The target is methylmalonyl-CoA epimerase.

Target sequence: MIGQLNHIAIAVPNLEEAASVYRNILGAKVTDPVALPEHGVTTVFVELPNTKIELLEALGDDSPIAGFIERNPKGGMHHICLEVGDIMEARDKLIAEGAHFAGSDEPKNGAHNKLVLFMHPKDFCGTLIELEQV

Starting minibinder sequence: SEEDQDESYVFQGAYLVSRMYPDESIEELREILEEELKPLFKSFGMSKEKQERLIDEFLERVRKVR

All structures and binding outcomes here are predictions from modeled complexes, and none has been measured.

The first variant carries Phe58Val/Val62Met, and its predicted affinity is far worse than that of the starting design. Both original residues sit in the binder's third helix and rest against the target's Pro64. Shrinking one and lengthening the other may spoil that fit, but the variant has no reliable modeled pose. The start remains the working design.

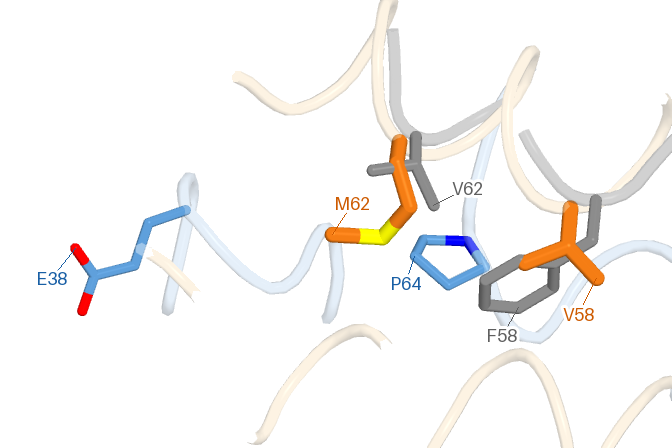
Phe58Val/Val62Met overlaid on the earlier pose near target Glu38 and Pro64, with old side chains gray, new ones orange and target residues blue. In every panel, a dashed line is a polar contact in that particular model; the description keeps to bonds found in a majority of the models.

Modeled binding after Glu7Lys/Gln12Asn is sharply reduced, with no convincing placement on the target. In the first helix, Glu7 forms a salt bridge with target Arg71, which lysine would likely repel. Gln12 hydrogen-bonds to the backbone of target His78, and the shorter asparagine may not reach it.

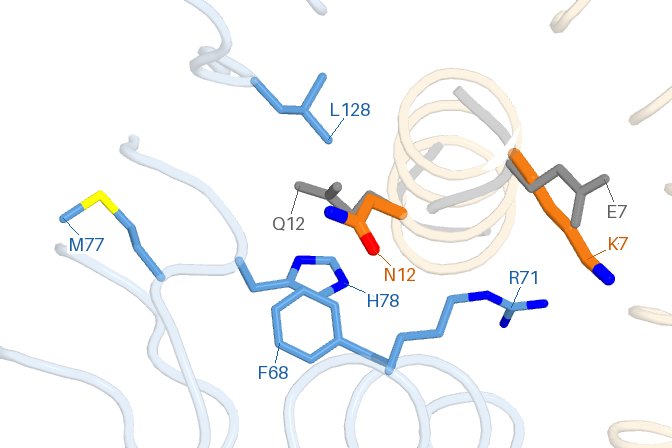
Glu7Lys/Gln12Asn beside target Phe68, Arg71 and His78.

The Asp4Glu/Glu36Val/Ser43Asp mutations severely compromise predicted affinity and leave the pose uncertain. Asp4 only grazes target Arg71. In the second helix, Ser43 hydrogen-bonds to target His120, while Glu36 bonds to the backbone of target Ser104 and pairs with Lys108. Valine's side chain can make neither of those polar interactions, a possible cause of the loss.

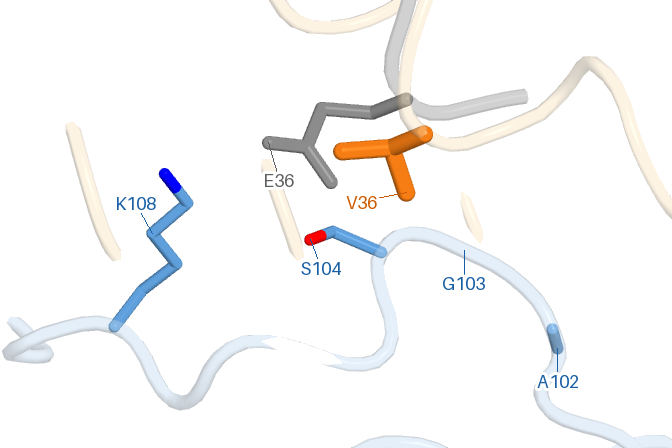
Glu36Val near target Gly103, Ser104 and Lys108.

The Tyr21Met/Pro39Arg/Leu40Ala variant is expected to bind much less tightly than the working design. Binder Tyr21, in a loop, hardly meets the target, but Pro39 lies against target Gly103 and Leu40 against Ala102 and His120. Arginine could crowd this patch and alanine could leave a gap, though no dependable pose confirms either.

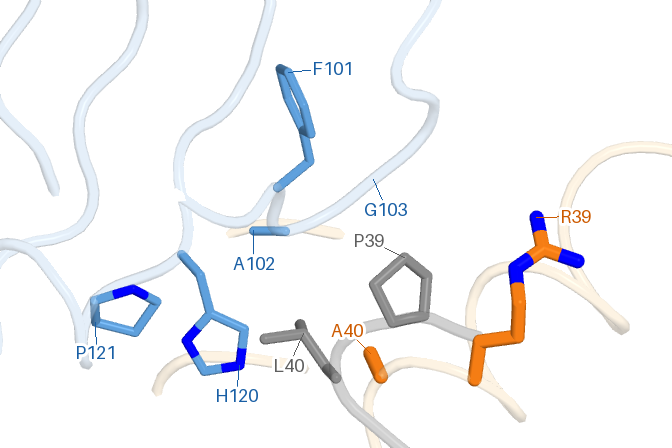
Pro39Arg/Leu40Ala overlaid on the earlier pose near target Ala102, Gly103 and His120.

Computed binding after Leu16Tyr/Pro39Ser/Leu54Ile is far worse, and the model cannot settle on a pose. Leu16 nestles among the target's His78, His79, Phe118 and Leu128, where a larger, hydroxyl-bearing ring may not fit. The variant also alters Pro39, against target Gly103, and Leu54, at the fringe of target Arg71.

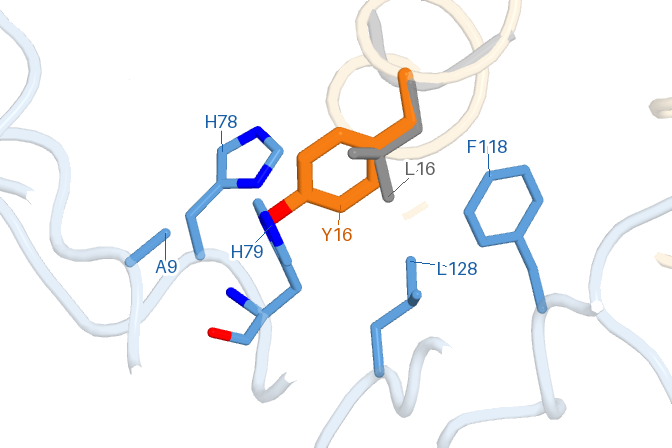
Leu16Tyr overlaid on the earlier pose among target His78, His79, Phe118 and Leu128.

With Asp4Gln/Glu7Tyr/Phe11Trp, predicted affinity worsens greatly. All three positions face target Arg71, and Phe11 also covers target Gly67. Tyrosine cannot keep the Glu7 salt bridge, and tryptophan may be too bulky against the target helix. Without a trustworthy pose, both explanations remain inferences.

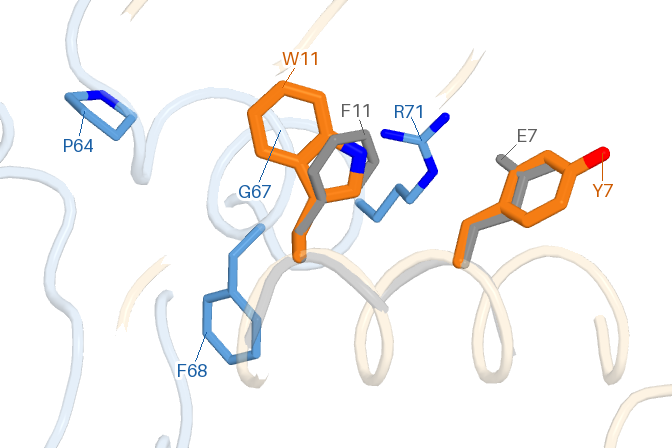
Glu7Tyr/Phe11Trp near target Gly67, Phe68 and Arg71.

Modeled binding after Phe11Leu/Ser43Asp is improved. Leu11 keeps the contacts with target Gly67 and Arg71 using a smaller side chain. Asp43 retains the hydrogen bond to target His120 and adds a salt bridge to Lys122, a plausible source of the gain, although the two mutations are not separated. Ser43Asp also appeared in the unfavorable Asp4Glu/Glu36Val/Ser43Asp variant, which suggests its partners were the trouble there. This variant becomes the working design.

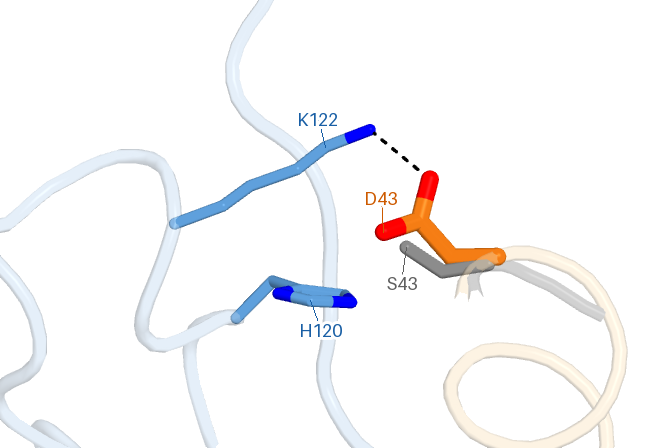
Ser43Asp beside target His120 and Lys122.

The Asp43Tyr/Glu57Gln mutations heavily compromise predicted affinity, and no clear pose emerges. Each removes a negative charge that pairs with the target: Asp43 with Lys122, and Glu57, in the third helix, with Arg71. Glutamine would ease repulsion from target Glu70, but any such relief appears insufficient.

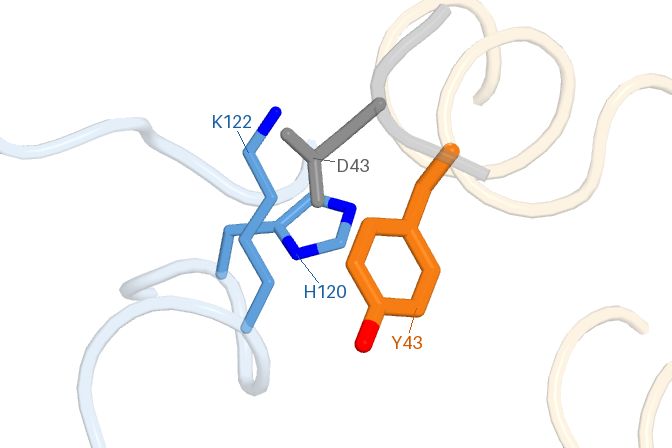
Asp43Tyr beside target His120 and Lys122.

The Leu16Met/Leu40Phe/Lys64Glu variant is predicted to bind far less tightly than the working design. Met16 keeps most of leucine's contacts but loses target Leu128, while Phe40 adds target Pro121. The clearest liability is Glu64, in the third helix, which replaces a salt bridge to target Asp62 with two neighboring negative charges. Binder Tyr15 also loses touch with target Val41.

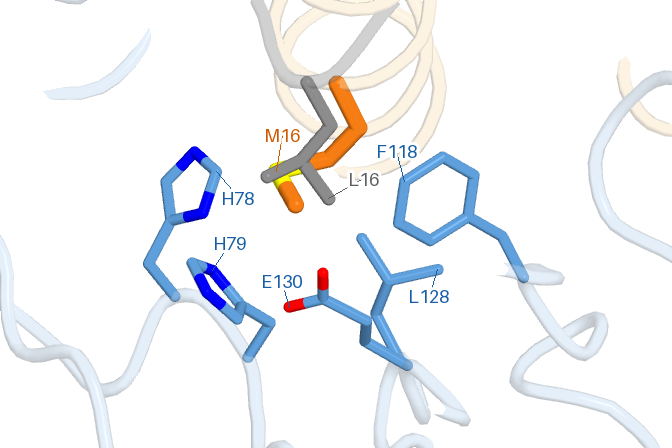
Leu16Met among target His78, His79, Phe118 and Leu128.

Computed binding after Leu16Val/Phe44Tyr/Lys64Arg is much worse than that of the working design, with the pose unresolved. Valine may underfill the space that Leu16 occupies, and Tyr44 adds a hydroxyl to a ring that lies against target His120. Arginine preserves the charge facing target Asp62. Even conservative mutations can be costly in combination.

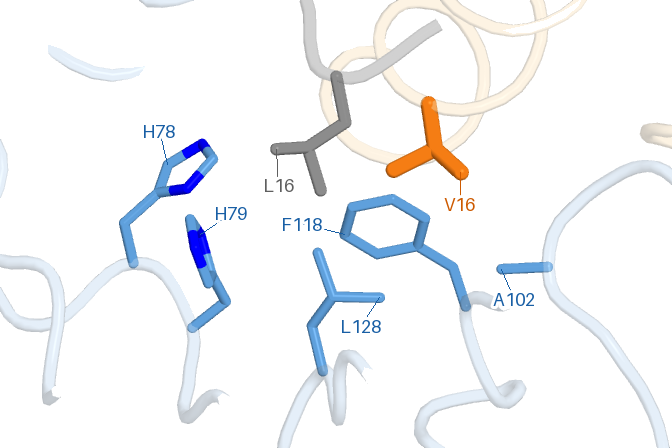
Leu16Val among target His78, His79, Phe118 and Leu128.

With Asp4Ala/Gly13Ala/Val17Ile, all in the first helix, predicted affinity improves. Ile17 packs against target Phe118, which valine only brushed. Ala13 lightly touches target Ala102 as well as Leu128, and Ala4 stays at the edge of Arg71. Slightly fuller packing, together with alanine's preference for helices, may outweigh the loss of binder Glu36's hydrogen bond to target Ser104. All three mutations enter the working design.

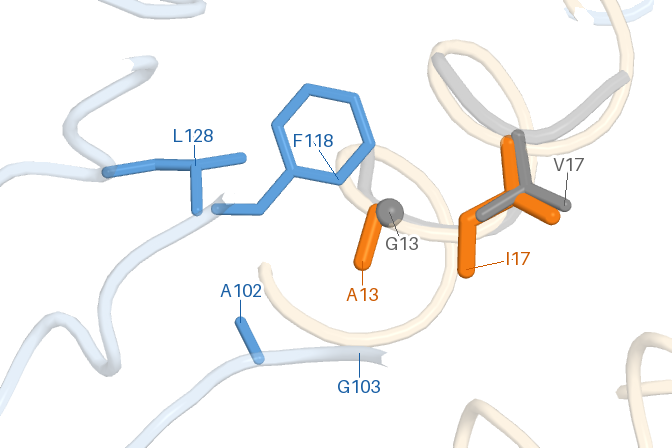
Gly13Ala/Val17Ile near target Ala102, Phe118 and Leu128.

Modeled binding after Ala13Gly/Arg63Lys is reduced. Restoring glycine removes the light contact with target Ala102 and probably makes the helix more flexible. Binder position 63 has no lasting target contact with either side chain, so the result points toward a benefit from Ala13 without proving it. The working design keeps its alanine.

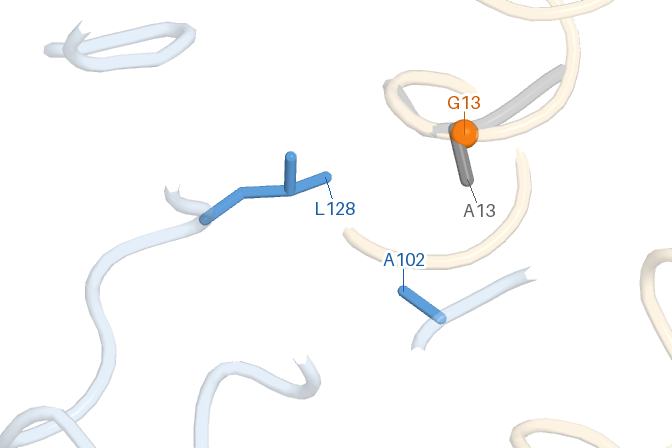
Ala13Gly near target Ala102 and Leu128.

The Asp6Glu/Arg19Ile/Met20Val mutations leave predicted affinity about the same. Binder position 6 makes no steady contact, and Ile19 lies against target His39 and Ala111 as arginine did. Val20 keeps target Lys108 and Phe118 but trades Gly110 and Val116 for Asn109. Binder Glu36 regains its hydrogen bond to target Ser104 and loses its salt bridge to Lys108. These exchanges seem to balance, and the variant is not carried forward.

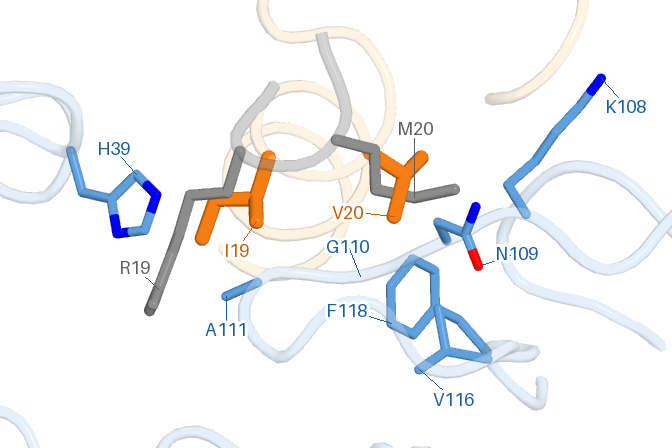
Arg19Ile/Met20Val near target His39, Lys108, Ala111 and Phe118.

The Glu36Arg/Leu54Arg/Phe58Trp variant is expected to bind far less tightly than the working design and has no well-defined pose. Arg36 reverses the charge facing target Lys108, and Arg54 brings a positive charge close to target Arg71. Both could be repelled, while Trp58 may crowd target Pro64.

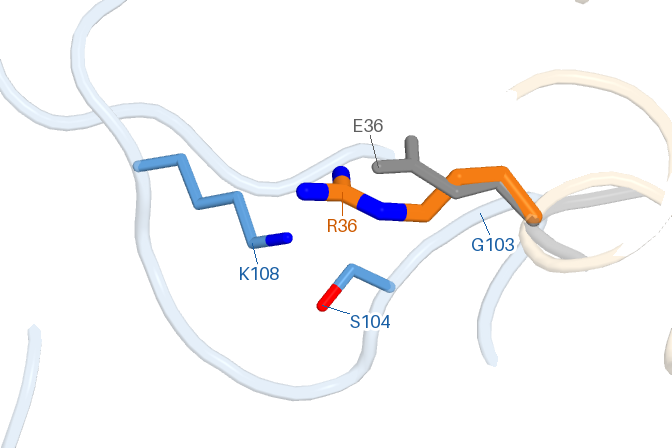
Glu36Arg overlaid on the earlier pose near target Gly103, Ser104 and Lys108.

Computed binding after Gln12Ala/Met20Val/Pro22Gln is better than that of the working design. Ala12 gives up the hydrogen bond to target His78 yet still sits against it and Phe68, so that bond appears dispensable. Val20 retains target Lys108 and Phe118, and Gln22, in the loop, just reaches target His39. Binder Arg19 now hydrogen-bonds to His39, while binder Glu36 exchanges its salt bridge for hydrogen bonds to the target backbone at Gly103 and Ser104. Smaller side chains may let the helices settle more closely, but Met20Val also appeared in a neutral variant, and no single mutation can take the credit. This becomes the working design.

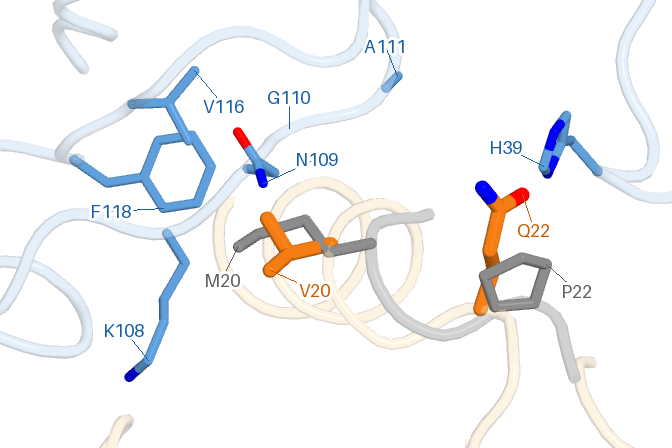
Met20Val/Pro22Gln near target His39, Lys108 and Phe118.

With Ser8Leu/Leu40Tyr, predicted affinity worsens sharply. Leu8 touches target Phe68, Arg71 and Asn72 but cannot make serine's hydrogen bond to Asn72. Tyr40 meets the same target residues as leucine, Ala102, His120 and Pro121, so its extra bulk adds no partner. The lost bond or crowding may contribute, but the contacts do not fully explain so large a drop.

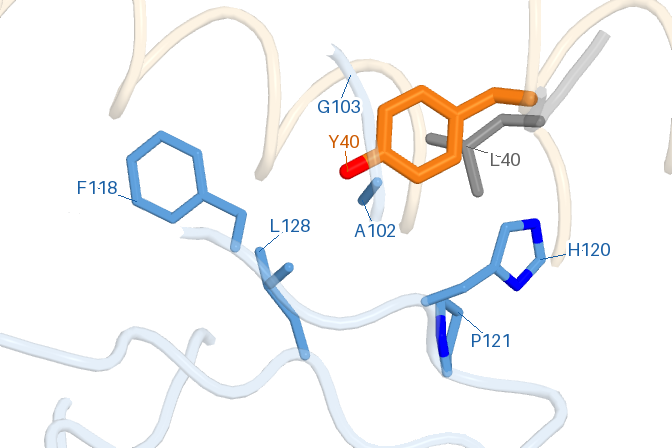
Leu40Tyr near target Ala102, His120 and Pro121.

The best design overall carries Asp4Ala/Phe11Leu/Gln12Ala/Gly13Ala/Val17Ile/Met20Val/Pro22Gln/Ser43Asp. It is predicted to bind far better than the start, with a confidently modeled interface.

Final sequence: SEEAQDESYVLAAAYLISRVYQDESIEELREILEEELKPLFKDFGMSKEKQERLIDEFLERVRKVR

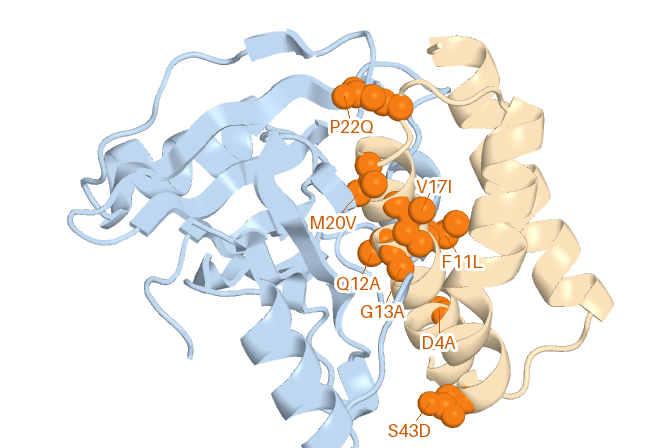
The final complex, with the target pale blue, the binder pale orange and side chains that differ from the start as orange spheres.

The predictions favor a binder whose first helix presents closely fitting nonpolar side chains: Leu11 against target Gly67 and Arg71, alanines at 12 and 13, and Leu16, Ile17 and Val20 around target Phe118. Binder Tyr9 and Tyr15, never varied, add contacts with target Pro121 and with Val41, Pro64, Ile65 and His78, respectively. Binder Leu40 and Phe44 cover target His120, while Phe58 and Val62 cover target Pro64.

Around this core, the models favor complementary charges: binder Glu7 and Glu57 for target Arg71, Asp43 for target Lys122, Arg61 for target Glu70, and Lys64 for target Asp62. Binder Ser8, Arg19 and Glu36 supply hydrogen bonds to target Asn72, His39 and the Gly103–Ser104 backbone.

The predictions argue against reversing charges at binder positions 7, 36 or 64, replacing Leu16 or Phe58, putting aromatic rings at 40, or placing tryptophan at 11. Because every variant combines mutations, these cautions are inferences, but the favored design consistently pairs modest, well-fitted side chains with matched charges.